Substitutions in an antibody against a peptidase C39-like domain

The target is a peptidase C39-like domain-containing protein from Bacteroidota: MKPIITIDHRVQLFAQPTDMTCWSAATTMLFGNRMSVGAGGARLSRRGGLNGSYQNIGAFARAHGLTIHAPQSWHVHRLIELLRNGPVVMMGHRPTGHAVVIGAVESDGTPERTYLKIFDPWPVNSGLIRRRMPYDVMMRKYPMTTRYMLQRPGAVRSHSFSENLFSGTFSN

The starting antibody Fv has these heavy and light variable domains: VH: QVQLVQSGAEVKKPGSSVKVSCKASGYTFTDSEYHWVRQAPGQGLEWIGYIVYGFGVIEYNQKFKDKATITADESTNTAYMELSSLRSEDTAVYYCARNYNYLSYWGQGTLVTVSS VL: DIQMTQSPSTLSASVGDRVTITCSASSSVNNLHWYQQKPGKAPKLLIYTVSNRASGVPARFSGSGSGTEFTLTISSLQPDDFATYYCHQEGFRSDTFGQGTKVEVK

A model of the two together, with the target as the first chain:
């Protein structure tokens, strides 16, 4: 039996202000901002949803300095790898898609013993945190035809340190 | 609209057990958390645990792990909590609460009195 | 296991007073709620997720804070506000309530 891994990032819930702005609110949670992030030149639908083409999601990610991971089988081990670098926006393709933040995982490496903390910017003006959602339930509850993962570039390794000389150096 | 109706007050002897029910009516979400919270006379709120029967998840406060058993019957929209090996310090009002938007719905409470 | 400590335990106040109740966590919490309870009644949600008023809660109630320190404020106390107030943290595995703050007439 493999050891249990726990990753639990500080994420502050940010609710979407309108029905179609989950993409903005979920992404805002990655930065900890109190103001919604904008489209940054990416194309929106007439109702304000983010256009789901790979080129457009890529433009959105680039505008905010985010790493984009294309749709793939998001096996438990791969998800844990992403979460070691920070919270992750899981974004589905429109019109049936949604965007949420995965902020925590507890897992022994198997789907059956993997639980996730989901920061959902919906309902409008409220949002919802779903703790300890089983992995298989998450995969069914957020039925996306494509699943992009967006993330801030991994933090440069922080030492617990009093040495000031090289802090904040160079993933830049 | 959701309403939670709990079973009636119970008077029990030390060493016995009791099963409190909490029936939900109105629209319910199967991924909602159903919590149990107790309040001893003159005391504060104490969290016991929760169940999510749509997920098949049950979590307990470690203090109550060997005292309380939380179950549910999805077909009747009823959650249950059984308390075993009752002692006088288990005398309290026991609330069920449904977590959709942060414990927004509370039952009326069930007084369990444990006395010889 | 996160402990939640409220301050003060009891507070005497008059109608019109500004009332401040604090809640301190033993470690950082991401999600914190406030409840009001009157004798013989179930608790009622006031503030969810630190600062959001629940439906029907008057604007005189506000919440703030982050990390380990959180505050409930009643800007101008009304007769209906004499009650006991609880903070509640929602953790990854388990929940914790503060011990309560009774607000009573001076």
């Amino acid at each position: 039996m493999k050891p249990i891994i726990t990753i639990d990032h500080r994420v502050q819930l940010f609710a979407q202000p309108t029905d179609m702005t989950c993409w903005s609110a979920a992404t805002t949670m990655l930065f900890g901002n109190r103001m919604s992030v904008g489209a940054g030149g990416a194309r929106l639908s007439r109702r304000g949803g983010l256009n789901g083409s790979y080129q457009n999601i890529g433009a959105f990610a680039r505008a905010h300095g985010l790493t984009i991971h294309a749709p793939q089988s998001w096996h438990v081990h791969r998800l844990i790898e992403l979460l070691r670098n920070g919270p992750v926006v899981m974004m589905g393709h429109r019109p049936t898609g949604h965007a949420v933040v995965i902020g925590a995982v507890e897992s022994d490496g198997t789907p059956e013993r993997t639980y996730l903390k989901i920061f959902d910017p919906w309902p409008v003006n409220s949002g919802l945190i779903r703790r300890r959602m089983p992995y298989d339930v998450m995969m069914r509850k957020y039925p996306m035809t494509t699943r992009y993962m967006l993330q801030r570039p991994g933090a440069v390794r922080s030492h617990s340190f009093s040495e000031n000389l090289f802090s904040g150096t160079f993933s830049n | 609209q959701v309403q939670l109706v709990q079973s009636g007050a119970e008077v029990k002897k030390p060493g016995s057990s009791v099963k409190v029910s909490c029936k939900a009516s109105g629209y319910t979400f199967t991924d909602s958390e159903y919590h149990w919270v107790r309040q001893a006379p003159g005391q504060g709120l104490e969290w016991i645990g929760y169940i999510v029967y749509g997920f098949g998840v049950i979590e307990y406060n470690q203090k109550f792990k060997d005292k309380a058993t939380i179950t549910a019957d999805e077909s009747t929209n009823t959650a249950y909590m059984e308390l075993s090996s009752l002692r006088s310090e288990d005398t309290a009002v026991y609330y069920c609460a449904r977590n959709y938007n942060y414990l927004s719905y509370w039952g009326q409470g069930t007084l369990v009195t444990v006395s010889s | 296991d996160i402990q939640m400590t409220q301050s003060p335990s009891t507070l005497s106040a008059s109608v019109g007073d500004r009332v401040t109740i604090t809640c301190s966590a033993s470690s950082s919490v991401n999600n914190l709620h406030w409840y009001q309870q009157k004798p013989g009644k179930a608790p009622k949600l006031l503030i969810y997720t630190v600062s959001n008023r629940a439906s029907g809660v008057p604007a005189r109630f506000s919440g703030s804070g982050s990390g380990t320190e959180f505050t409930l404020t009643i800007s101008s106390l009304q007769p209906d506000d004499f009650a006991t107030y609880y903070c509640h943290q929602e953790g990854f595995r388990s929940d914790t309530f503060g011990q309560g703050t009774k607000v009573e007439v001076k």

The site spans several strands and loops and the edge of a helix. It offers the charged target residues E106, K117, R130, R131, R132 and K141 beside a hydrophobic patch of M133, P134 and V137. All structures and binding effects here are computed, not measured.

Numbering is sequential along each chain. Antibody residues are marked heavy or light, and unmarked residues belong to the target. Each variant is compared with the parent, the best design so far.

The first variant has Y to F at heavy position 102 and R to S at light position 93. Heavy Y102 grazes I129 and its surroundings, while light R93 pairs with E106 and lies against the like-charged R132. Predicted affinity falls. The phenylalanine rests on I129 and the serine on R132, but the lost salt bridge may outweigh any relief from repulsion.

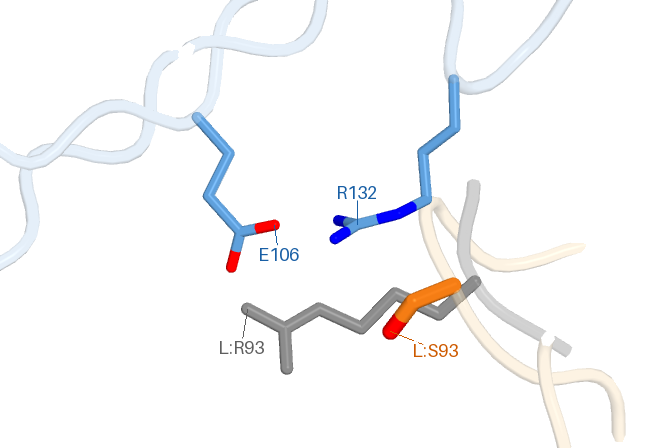
Light R93 to S near target E106 and R132, with the old side chain gray, the new one orange and target residues blue. These views use one predicted model apiece and draw its polar contacts as dashes; the discussion ignores those that don't recur across predictions.

Next come V to I at heavy position 52, which has no steady contact, and F to Y at heavy position 55, which covers M133, P134 and V137. Predicted affinity rises, and this variant becomes the parent. The tyrosine keeps the hydrophobic patch covered while adding a hydroxyl, and the isoleucine just reaches R131. A snugger fit is plausible, though neither substitution is tested alone.

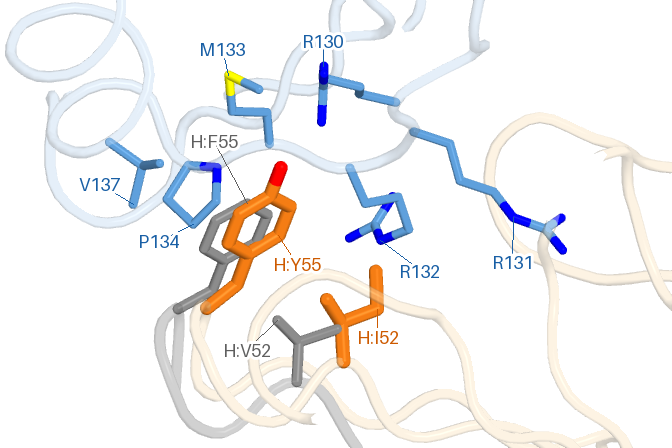
Heavy F55 to Y and V52 to I beside target R131, M133, P134 and V137.

Y to N at heavy position 50 is paired with N to G at light position 30. Heavy Y50 lies against R131, and light N30 touches R10 and hydrogen-bonds to K117 and the H9 backbone. Computed binding goes down. Both smaller residues only graze their arginines, so lost packing is a likely cause.

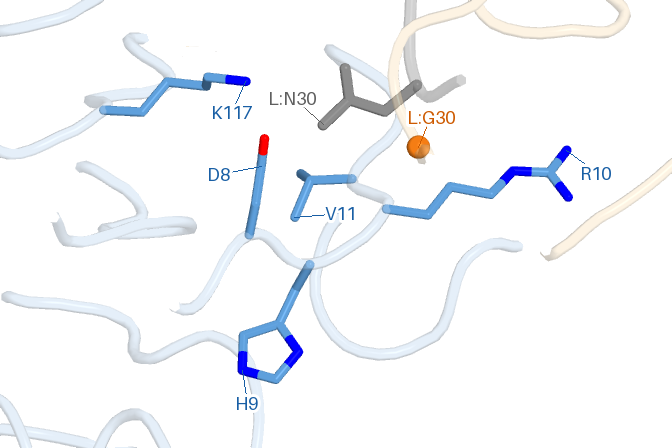
Light N30 to G near target H9, R10 and K117.

Another variant has Y to T at heavy position 102, which rests on I129, and S to P at light position 94, which brushes R131. Predicted affinity is far lower. No reliable pose emerges to explain this, although proline could distort the light loop that meets R131.

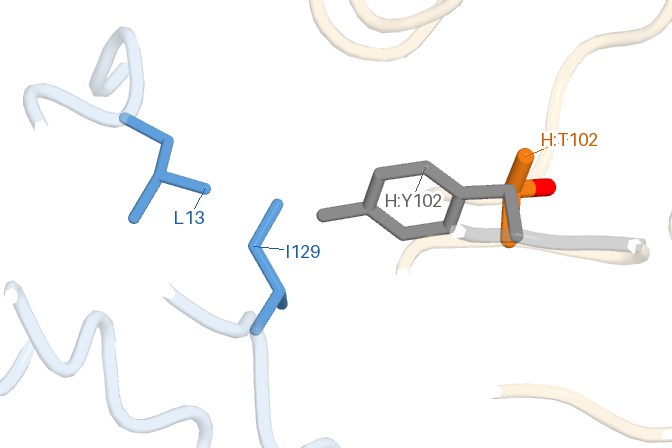
Heavy Y102 to T, overlaid on the parent's pose near target L13 and I129.

N to Y at light position 30, the neighbor of H9, R10 and K117, comes with V to N at light position 50, which makes no steady contact. Predicted affinity is about the same. The tyrosine keeps the R10 contact without the hydrogen bonds, and light N50 stays clear, suggesting those bonds are replaceable. The parent is retained.

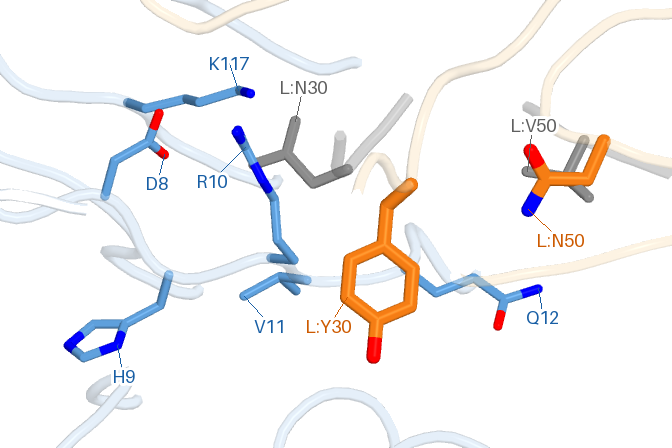
Light N30 to Y and V50 to N near target H9, R10, Q12 and K117.

Y to I at heavy position 50, against R131, is joined by S to M at light position 28, at the fringe of R10. Computed binding holds steady, and the parent stays. Heavy I50 and I52 both press on R131, while the methionine finds no partner. Unlike asparagine, a bulky aliphatic residue seems able to support the arginine.

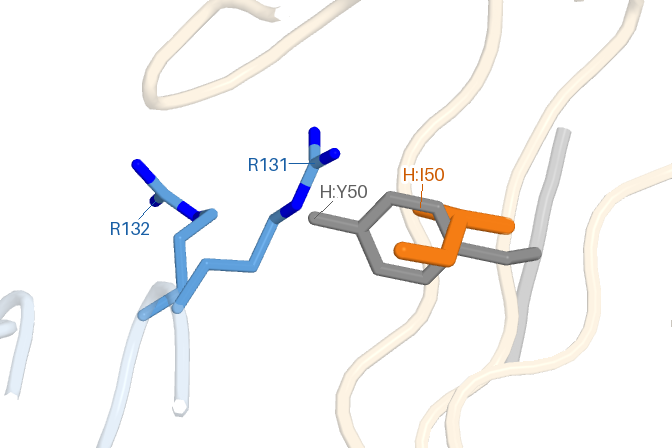
Heavy Y50 to I beside target R131 and R132.

The next substitutions are E to Q at heavy position 59, a salt-bridge partner of R132, and V to F at light position 50, which lacks a steady contact. This variant is expected to be a weaker binder. Glutamine touches R132 without the charge pairing, the phenylalanine meets Q12, and the pose shifts. Either the missing charge or the added bulk could be responsible.

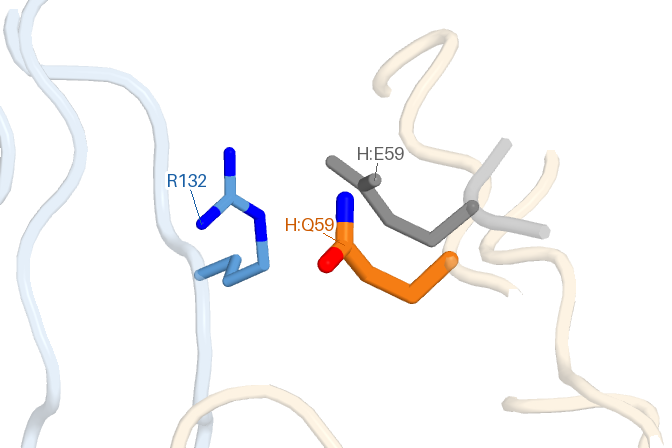
Heavy E59 to Q beside target R132.

Y to R at heavy position 50, beside R131, accompanies F to Y at light position 92, which nestles among A104, V105, E106, Y115, L116, K117 and R132. Predicted affinity falls sharply, and no dependable pose results. An arginine facing R131 may be repelled, and the hydroxyl may crowd a closely fitted ring.

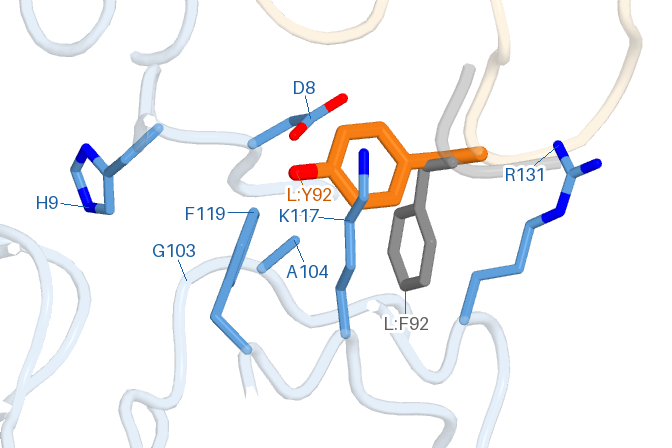
Light F92 to Y, overlaid on the parent's pose near target D8, A104, K117 and R131.

The following variant has E to T at heavy position 33, which forms a salt bridge with R131, and Y to V at heavy position 55, on the hydrophobic patch. Computed binding goes down. Threonine loses R131, and valine only skims P134 and V137. Both appear too short, and threonine also lacks the complementary charge.

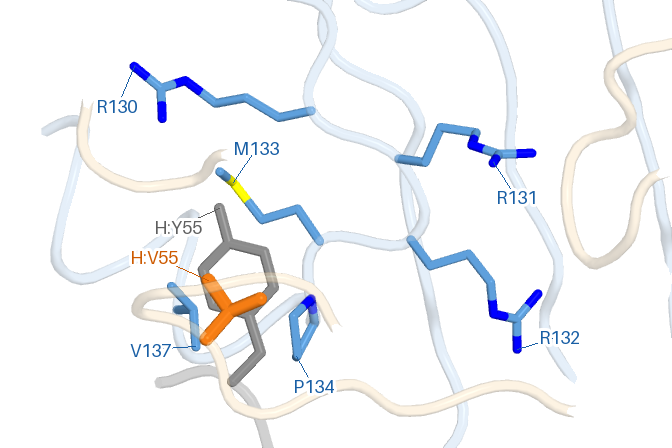
Heavy Y55 to V beside target M133, P134 and V137.

G to A at heavy position 54, which has no steady contact, is combined with R to F at light position 93, the partner of E106 and neighbor of R132. Predicted affinity is lower. The phenylalanine touches both but cannot form a salt bridge, which may be the cost. The alanine makes no contact, though it could strain its loop.

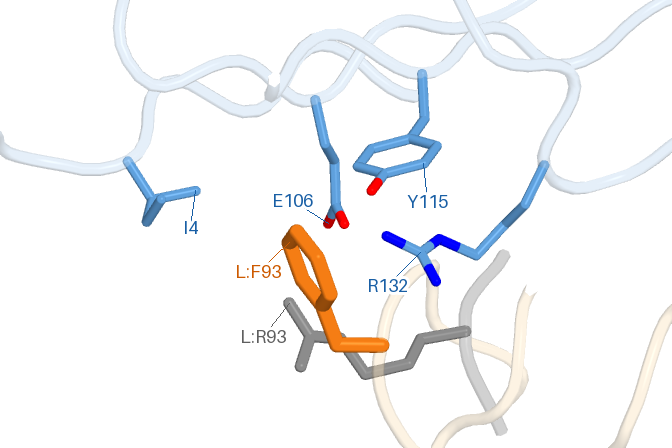
Light R93 to F near target E106, Y115 and R132.

E to Y at heavy position 33, the acid on R131, comes with N to Y at heavy position 101, which brushes S126 and G127. This is expected to be a much weaker binder. Heavy Y33 lies on R131 and hydrogen-bonds to its backbone, and heavy Y101 meets S126. These contacts apparently cannot replace the charge pair, or the rings fit poorly.

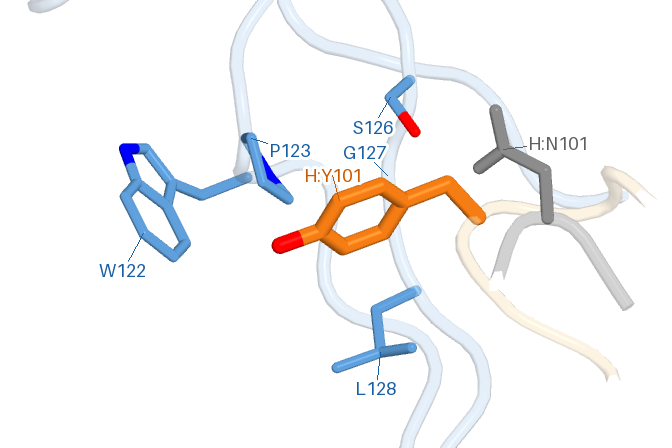
Heavy N101 to Y near target S126, G127 and L128.

Another pairing is E to Q at heavy position 33 and R to W at light position 93, whose original residues form salt bridges with R131 and E106, respectively. Predicted affinity falls steeply, leaving no trustworthy pose. Removing two charge pairs is a plausible cause, as is the bulk of tryptophan.

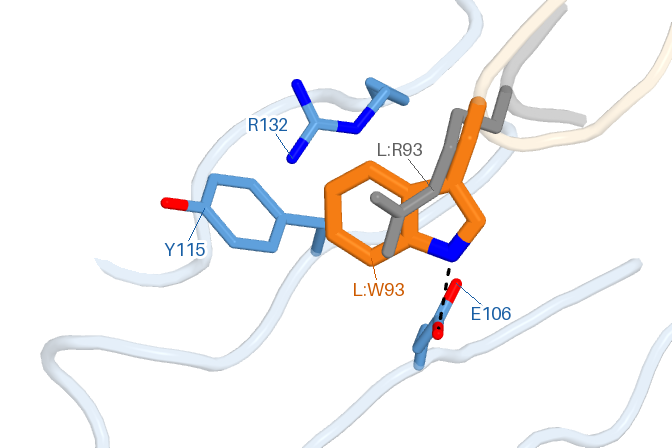
Light R93 to W, overlaid on the parent's pose near target E106, Y115 and R132.

N to Q at heavy position 101, near S126 and G127, is made alongside Y to V at heavy position 102, on I129. Predicted affinity is essentially unchanged, so the parent remains. Glutamine reaches L13 and hydrogen-bonds to the S126 backbone, while valine loses I129. The effects may cancel, or the ring at heavy position 102 may matter little.

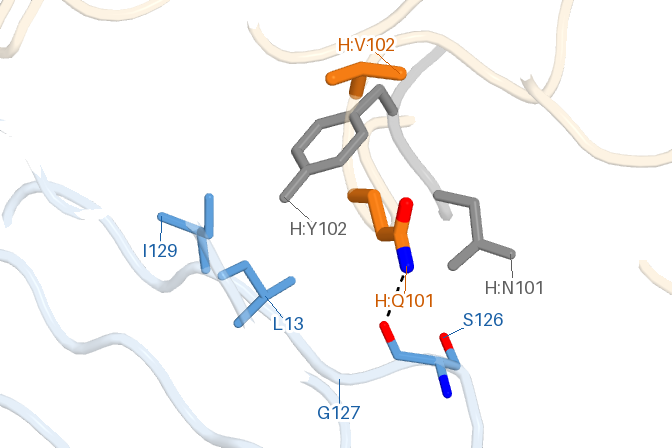
Heavy N101 to Q and Y102 to V near target L13, S126, G127 and I129.

Next are L to S at heavy position 103, without a steady contact, and S to T at light position 94, at the edge of R131. Computed binding goes up, and this variant becomes the parent. Neither residue gains a contact itself, but heavy N101 now hydrogen-bonds to the S126 backbone and light E90 pairs with K117. The benefit may be indirect, through the positioning of the loops.

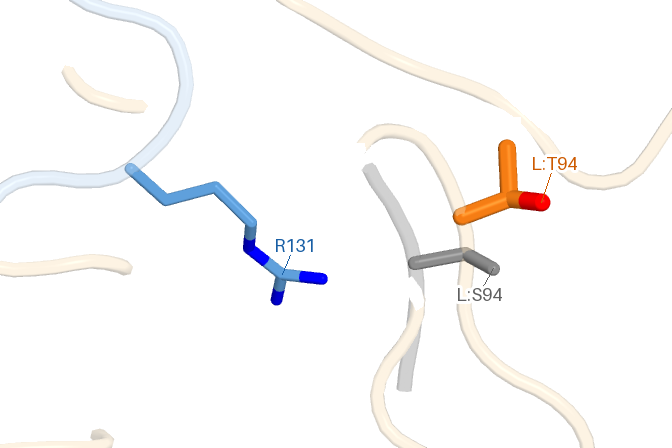
Light S94 to T beside target R131.

N to F at heavy position 101 is paired with F to D at light position 92. Heavy N101 now touches L13 and bonds to the backbone of S126, G127 and I129, while light F92 sits against the strands around A104 and L116. Predicted affinity is much lower, with no credible pose. Phenylalanine has no side-chain hydrogen bonds to offer, and aspartate would put a charge near E106 where a ring had fitted.

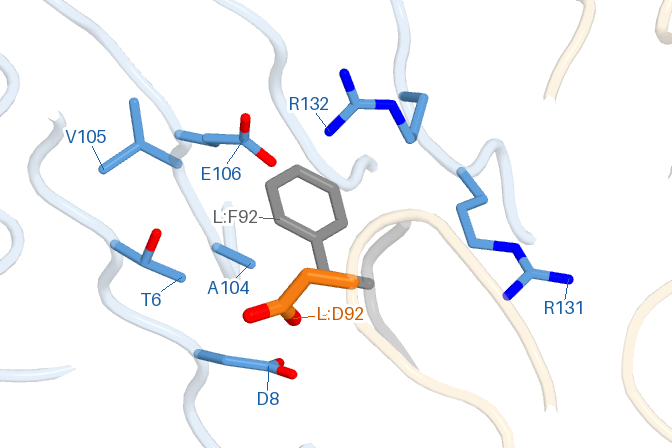
Light F92 to D, overlaid on the parent's pose near target A104, V105, E106 and R132.

N to D at light position 30, which touches R10 and bonds to the D8 backbone, accompanies G to Y at light position 91, whose backbone bonds to R131. Computed binding goes down a long way. The aspartate pairs with K117 and the tyrosine bonds to D8 and R10, but the pose shifts and heavy N101 loses L13 and S126. Bulk in place of glycine may displace the antibody, at a cost that new contacts do not repay.

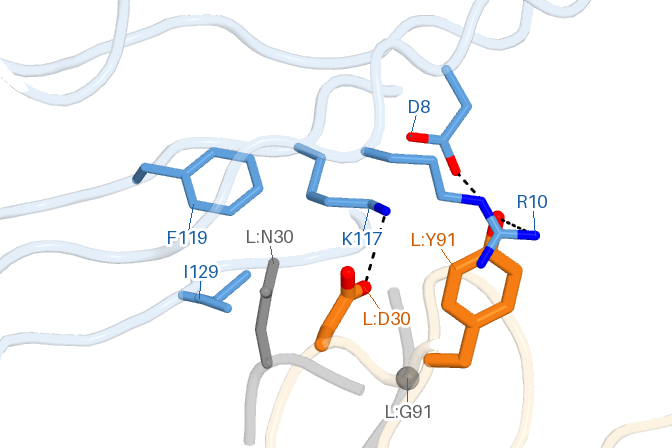
Light N30 to D and G91 to Y near target D8, R10 and K117, with the parent overlaid on the variant's pose.

Y to N at heavy position 55 comes with D to E at light position 95. Heavy Y55 covers R132 and the hydrophobic patch and bonds to the R131 backbone, while light D95 forms a salt bridge with R131. Predicted affinity falls. Glutamate preserves that bridge, but asparagine retains only P134, pointing to the lost ring as the likelier cause.

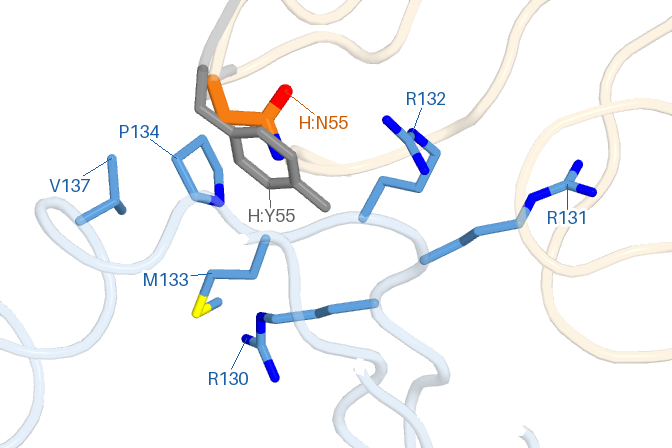
Heavy Y55 to N beside target R131, M133, P134 and V137.

The best design carries heavy I52, Y55 and S103 and light T94. Its interface is modelled with confidence, and its predicted affinity is far higher than at the start: VH: QVQLVQSGAEVKKPGSSVKVSCKASGYTFTDSEYHWVRQAPGQGLEWIGYIIYGYGVIEYNQKFKDKATITADESTNTAYMELSSLRSEDTAVYYCARNYNYSSYWGQGTLVTVSS VL: DIQMTQSPSTLSASVGDRVTITCSASSSVNNLHWYQQKPGKAPKLLIYTVSNRASGVPARFSGSGSGTEFTLTISSLQPDDFATYYCHQEGFRTDTFGQGTKVEVK

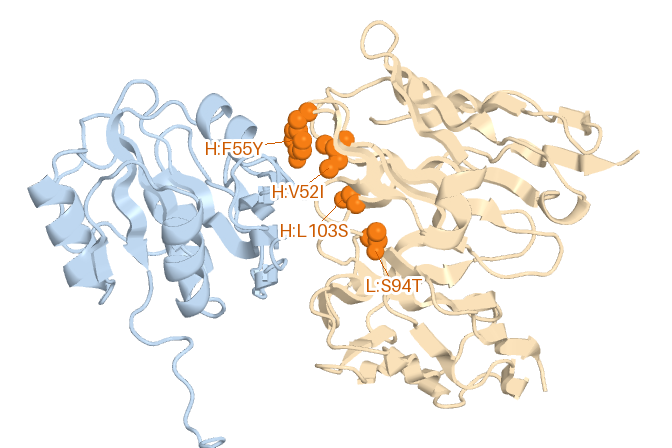
The final complex, with the target pale blue, the antibody pale orange and side chains that differ from the start as orange spheres.

The predictions favor acids facing this target's basic residues: heavy E33 and light D95 at R131, heavy E59 at R132, heavy D31 at R130 and K141, and light E90 at K117. They also favor an aromatic ring at heavy position 55, a bulky uncharged residue at heavy position 50, phenylalanine at light position 92 and an amide at heavy position 101. Arginine is preferred at light position 93, although its E106 salt bridge is absent from the final model.

Because substitutions come in pairs, these preferences are inferences. They argue against neutralizing the acids, shrinking heavy Y55, placing a positive charge beside R131, putting rings at heavy position 101 or light position 91, and introducing proline at light position 94. Modest substitutions at the margins that preserve the central contacts fare best in the models.